User: The target is a GntR family DNA-binding transcriptional regulator from Lentzea: MSLPAVRPVARRGVAGEAADRIRDAILSGELAAGTALKEVELASRLGVSRGSVREGLVLLEGEGLVVSEWHRGTWVRALDPEDVEEIYTLRTALDVLAMRTAAVKARNFDALDAVVGAMKLARTDAERVALDIEFHDAVYAATGHRRLVEAWQAIRSQVHLFLLARIVGDPSYQDNVVPEHAGLVAVLRSGDAAKAGRVAEEHLRGSYAKLVEQR

The starting design is a 65-residue minibinder: SSFAFWLRILLRVFRRAGPAARRAFLRMLRDAFRDDDDDDGDDDDDRARRFAAVVNAFVRLLAEQ

Co-folded model of the target and the binder:
């Protein structure tokens, strides 16, 4: 053997699966914001090693769903007004670009229509929030803009978490989610990029205002 | 766009469907893939498009009732 070989990176492992299960528990509301995440308990419940849970929690910290304190442990991220504002302003810039780009680039609206259709069938607000996030996944995918999709993915979990928190004090959400998103699809169908950008910004401004009022 | 996306949509709506609608979906799926000699060079994209079309039709059926 004349030269050391670069070792291949294994496909997603047990730590990735642990992260997925914990993420689902957070985003379903089973693990509330501010909940302490105890490695021994999680390892027992998931049937994996504590090391795998620890590595999974590192992945979730990278997504912004959990916060670690060096010698005290890990918690589900709690709402911080400054974090909410930063995520809102970043999301607005990304969504405006995504809606403008999708208005020009989208050729097939079936995925967007299917998400809106599924929203009509949802029975819980947690389901509606998950579909709200998947609607935006479909908008970003329709742009064909790979770096924009990557930017969305970097904040997606925090947006999901904050949207769950926003709807707790908003009884109108279940009545508005379908018509609001159907309206966004109609604007995308029109092909008017400038209008798509304005509607995206207006939609998010209203959502942020409601979140601020609940604090 | 991807098979994973459409499978997630299907799972969400299938759980909300009653037994008759579930049977209708299974018939639609069976009909869309009935031709077992699709080995004429079918690629994964064609099968994914057919799956997406069936799921989309199912969502329309459920949402319009």
């Amino acid at each position: 053997m004349s030269l050391p070989a670069v070792r291949p990176v294994a496909r997603r492992g047990v730590a990735g699966e642990a992260a997925d299960r914990i993420r689902d528990a957070i985003l379903s509301g089973e693990l509330a914001a501010g909940t302490a995440l105890k490695e021994v308990e999680l390892a027992s419940r998931l049937g994996v090693s504590r090391g795998s849970v620890r590595e999974g929690l590192v992945l979730l910290e990278g997504e912004g769903l959990v916060v670690s304190e060096w010698h005290r442990g890990t918690w589900v991220r709690a709402l911080d007004p400054e974090d909410v504002e930063e995520i809102y302003t970043l999301r607005t810039a990304l969504d405006v670009l995504a809606m403008r780009t999708a208005a020009v680039k989208a050729r097939n609206f079936d995925a967007l229509d299917a998400v809106v259709g599924a929203m009509k069938l949802a029975r819980t607000d947690a389901e509606r929030v998950a579909l709200d996030i998947e609607f935006h996944d479909a908008v970003y995918a329709a742009t064909g803009h790979r770096r924009l999709v990557e930017a969305w993915q970097a904040i997606r979990s925090q947006v999901h978490l904050f949207l769950l928190a926003r709807i707790v004090g908003d009884p109108s959400y279940q009545d508005n989610v379908v018509p609001e998103h159907a309206g966004l699809v109609a604007v995308l169908r029109s092909g008017d990029a400038a209008k798509a950008g304005r509607v995206a910004e207006e939609h998010l401004r209203g959502s942020y205002a409601k979140l601020v009022e609940q604090r | 766009s991807s098979f994973a996306f459409w499978l997630r949509i299907l799972l969400r709506v299938f759980r909300r469907a009653g037994p008759a609608a579930r049977r209708a979906f299974l018939r639609m799926l069976r009909d869309a893939f009935r031709d077992d000699d699709d080995d004429d060079g079918d690629d994964d994209d064609d099968r994914a498009r057919r799956f997406a079309a069936v799921v989309n039709a199912f969502v329309r059926l459920l949402a319009e009732q």

How does it sit?

Expert: All structures and binding outcomes here are computed estimates, not measurements. Binder helices 1 and 3 rest on a mostly helical patch. From helix 1, F5, W6 and V13 cover the target's A111, A114, V115, A118 and L121, while R8 and R12 form salt bridges with its E134, and R16 with its E127. Helix 3 lies along the target from D110 to L121.

User: In the first trial, binder N56, which rests against target D110, becomes threonine. Before I order N56T, does it hurt binding?

Expert: No, it is predicted to help. T56 still meets D110, so the contacts offer no clear explanation. N56T enters the parent sequence, the best design so far, on which each trial builds.

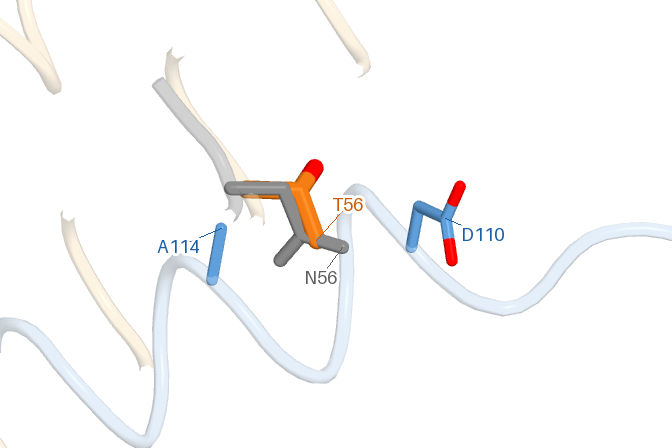
N56T near target D110 and A114, with the old side chain gray, the new one orange and target residues blue. Only one of the repeated predictions is pictured each time, with dashes for its possible hydrogen bonds; the text counts only contacts that most of the models share.

User: Binder L62 touches target L121, and A63 grazes G117, K120 and L121. Would L62I with A63F be a gain or a loss?

Expert: A predicted loss, with no reliable pose. Phenylalanine may be too bulky so near the target helix, though the two mutations aren't separated.

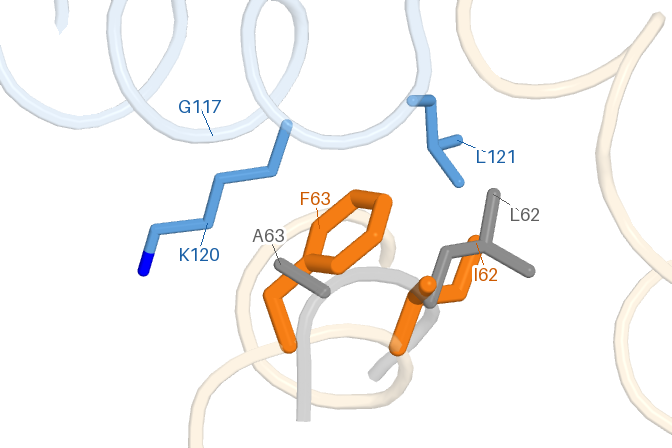
L62I and A63F near target G117, K120 and L121.

User: Binder R60 forms a salt bridge with target D110. Rate R60Y as positive, negative or null for affinity.

Expert: Strongly negative, by prediction. The binder can't be placed with confidence, plausibly because neutral tyrosine cannot replace the charge pairing.

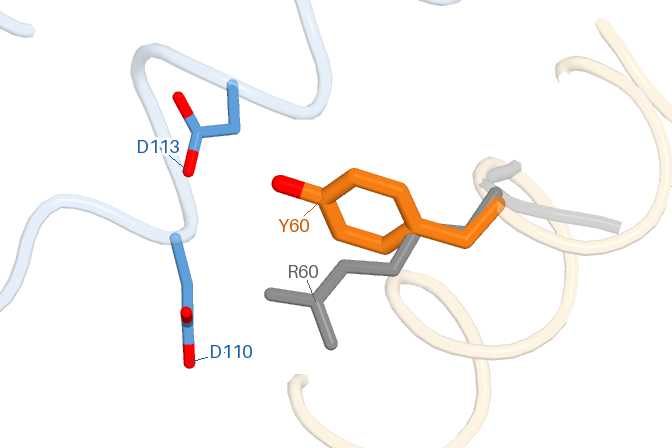
R60Y laid onto the earlier pose, near target D110 and D113.

User: If we make A63W alone, at that light contact with target G117, K120 and L121, do we lose affinity?

Expert: Yes, predicted affinity falls. W63 leans on K120, but binder V59 loses contact with target A114. A large ring here may prop the helices apart.

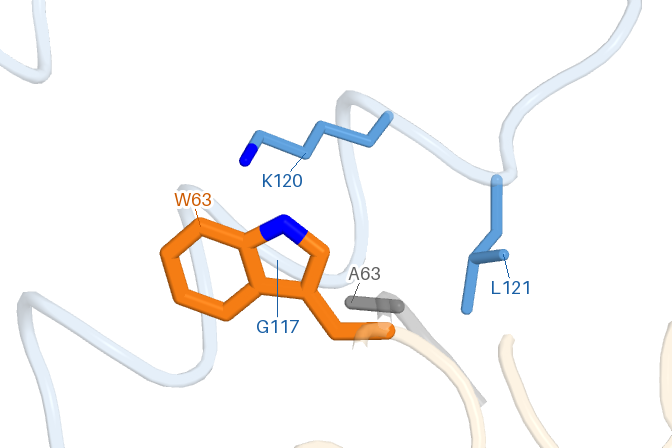
A63W near target G117, K120 and L121.

User: Binder T56 touches target D110, and V59 covers A114 and G117. Does T56N with V59I hurt binding?

Expert: Yes, modelled binding suffers badly, and the pose is uncertain. T56N undoes the earlier gain; isoleucine may also crowd a close fit, but its share is unknown.

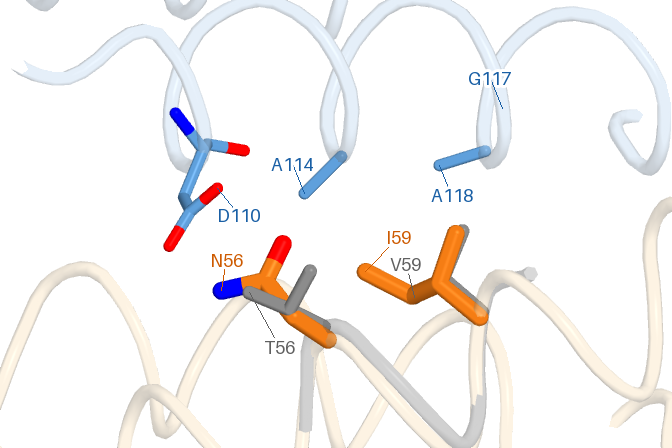
T56N and V59I laid onto the earlier pose, near target D110, A114, G117 and A118.

User: Binder F5 sits on target A111 and V115. Is F5N a gain or a loss?

Expert: A large computed loss, without a dependable pose. Small, polar asparagine probably covers that nonpolar patch poorly.

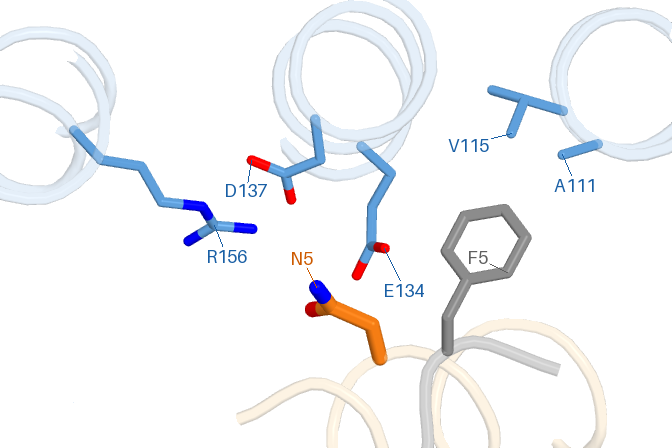
F5N laid onto the earlier pose, near target A111, V115, E134, D137 and R156.

User: Binder R8 pairs with target E134, close to the like-charged R156. How do you rate R8H?

Expert: Strongly negative for predicted affinity. No convincing pose emerges. Histidine is shorter and mostly uncharged, so it likely forfeits the salt bridge.

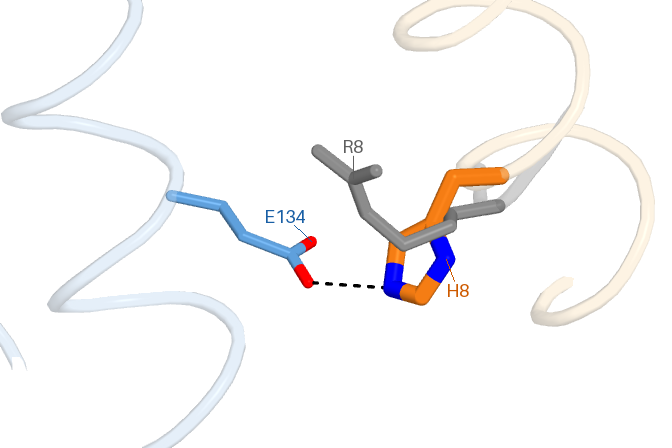
R8H near target E134.

User: Binder R12 also pairs with target E134, and touches L131. If we make R12F, do we lose affinity?

Expert: No, we are predicted to gain a great deal. F12 nestles among target A118, L121, A122, E127 and L131. This largely nonpolar site seems to suit a ring better than a charge. R12F joins the parent sequence.

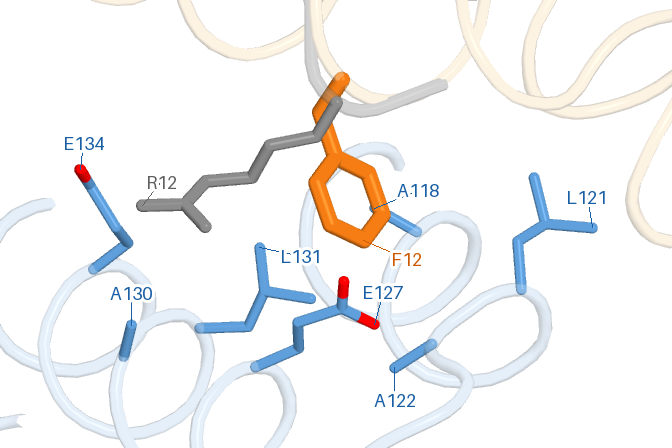
R12F near target A118, L121, A122, E127, L131 and E134.

User: F5Y adds a hydroxyl to the binder's ring on target A111 and V115. Before I order it, does it hurt?

Expert: Yes, predicted binding suffers greatly, leaving no trustworthy pose. The site may lack room or a hydrogen-bond partner for the hydroxyl.

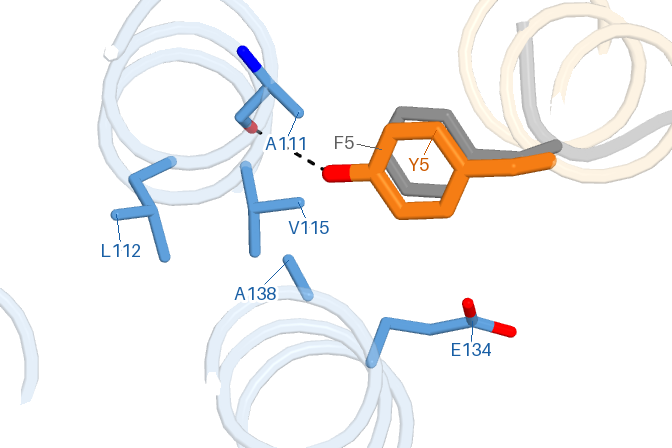
F5Y near target A111, L112, V115, E134 and A138.

User: Binder F5 covers target A111 and V115, and F12 fills the site around A118 and L131. Would F5V with F12M be a gain or a loss?

Expert: A large predicted loss, with the placement unresolved. Both residues stay hydrophobic, so size and shape probably matter, though neither mutation can be blamed alone.

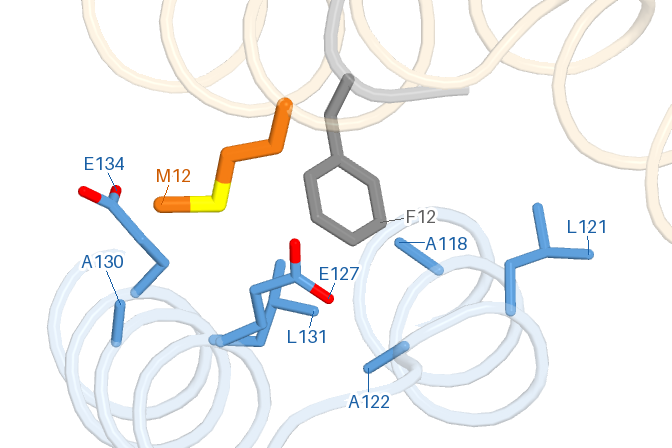
F12M near target A118, L121, A122, E127 and L131.

User: Rate F5R, which swaps that same ring on target A111 and V115 for a charge.

Expert: Very negative, as modelled. R5 hydrogen-bonds to the backbone of target D137 and touches A138. Binder I9 gains contact with target A114 and V115, and binder R8 with E134, while binder R16 leaves target L121 and R123. The new contacts apparently can't make up for phenylalanine's fit.

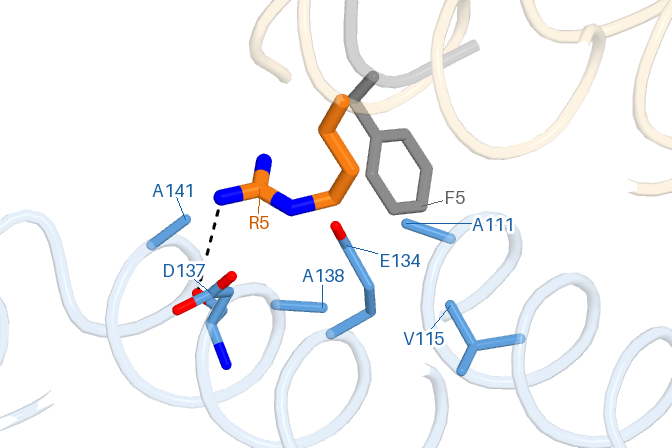
F5R near target A111, V115, E134, D137 and A138.

User: Binder W6 lies over target D110, A111 and A114, and F12 against A118, L131 and their neighbours. With W6Y and F12R, do we lose affinity?

Expert: Yes, expected affinity falls sharply, and no pose is convincing. Reversing R12F could account for that, so the effect of W6Y remains unknown.

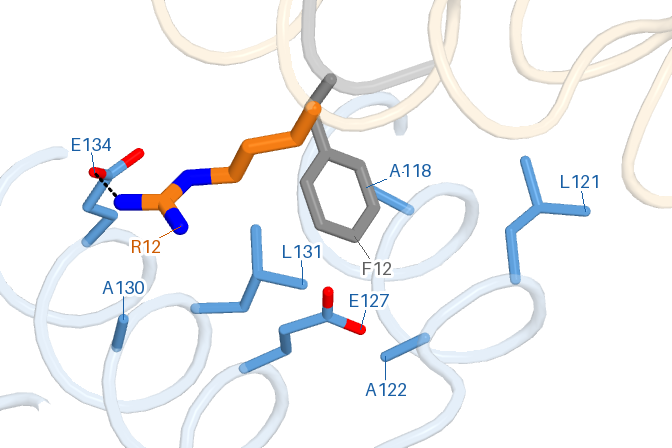
F12R near target A118, L121, A122, E127, L131 and E134.

User: Binder L11 and A52 make no consistent target contact. Before L11R with A52G goes on the order sheet, does the pair hurt binding?

Expert: No, it helps in the prediction. R11 still has no stable contact, and G52 just brushes target D110. Binder T56 gains a hydrogen bond to the D110 backbone, while binder R16 stops packing against target R123. Glycine might let helix 3 settle closer, but the credit can't be divided. Both mutations enter the parent sequence.

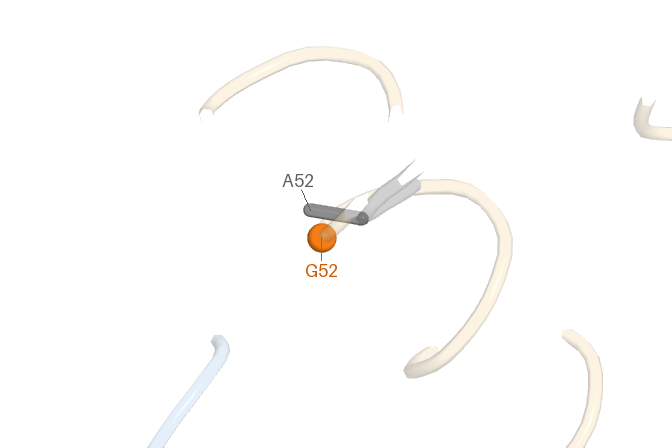
A52G, with no target residue close enough to be drawn.

User: Binder S1, in a loop, has no lasting target contact. Is S1V a gain or a loss?

Expert: Neither one, as computed. V1 reaches target A111 and A138, and binder F5 adds contact with E134 and A138. Binder R8 also nears target R156, where repulsion might offset the extra packing. The parent sequence keeps S1.

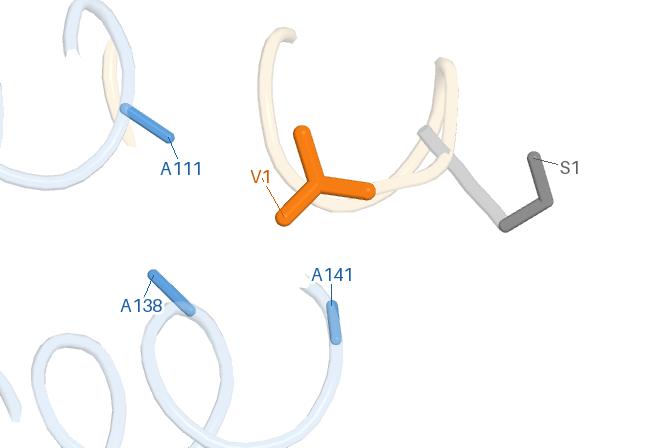
S1V, with the old binder laid onto the new pose, near target A111, A138 and A141.

User: Binder A53 skims target D110, and binder E64 skims K120. Rate A53S with E64D.

Expert: Most likely null for predicted affinity. S53 still skims D110, D64 has no regular contact, and binder R60 approaches the like-charged target R189. Both positions seem peripheral, and neither mutation is kept.

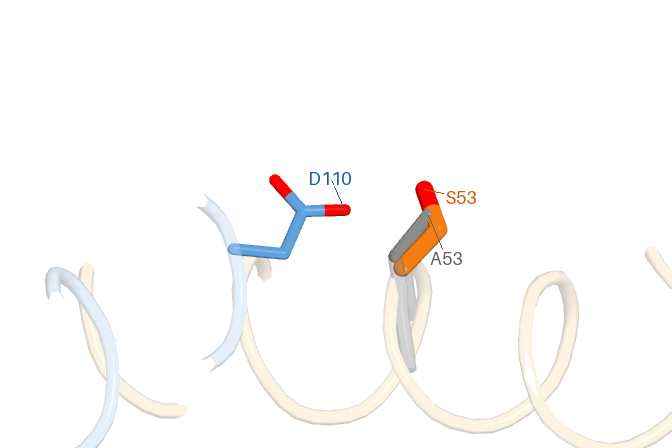
A53S near target D110.

User: Which design comes out best?

Expert: The one carrying L11R, R12F, A52G and N56T, predicted to bind far better than the start, with a confidently modelled interface: SSFAFWLRILRFVFRRAGPAARRAFLRMLRDAFRDDDDDDGDDDDDRARRFGAVVTAFVRLLAEQ

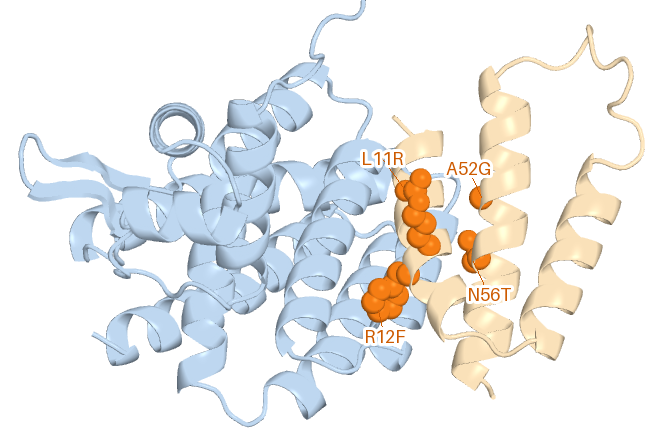
The final complex, with the target pale blue, the binder pale orange and side chains that differ from the start as orange spheres.

User: What does this target want from a binder?

Expert: The predictions favor a nonpolar core on binder helix 1: F5 on target A111 and V115, W6 over A111 and A114, and F12 with V13 around A118 and L121. Binder arginines flank it, with R8 pairing with target E134 and R16 with E127, although R16, like V13, is never varied. On helix 3, they favor threonine at 56 and arginine at 60 near target D110, and keeping V59, L62 and a small A63 along the target helix. R11 and G52 are supported only as a pair.

They argue against replacing F5, even with tyrosine, returning arginine to position 12, giving up the charge at 8 or 60, or putting a large ring at 63.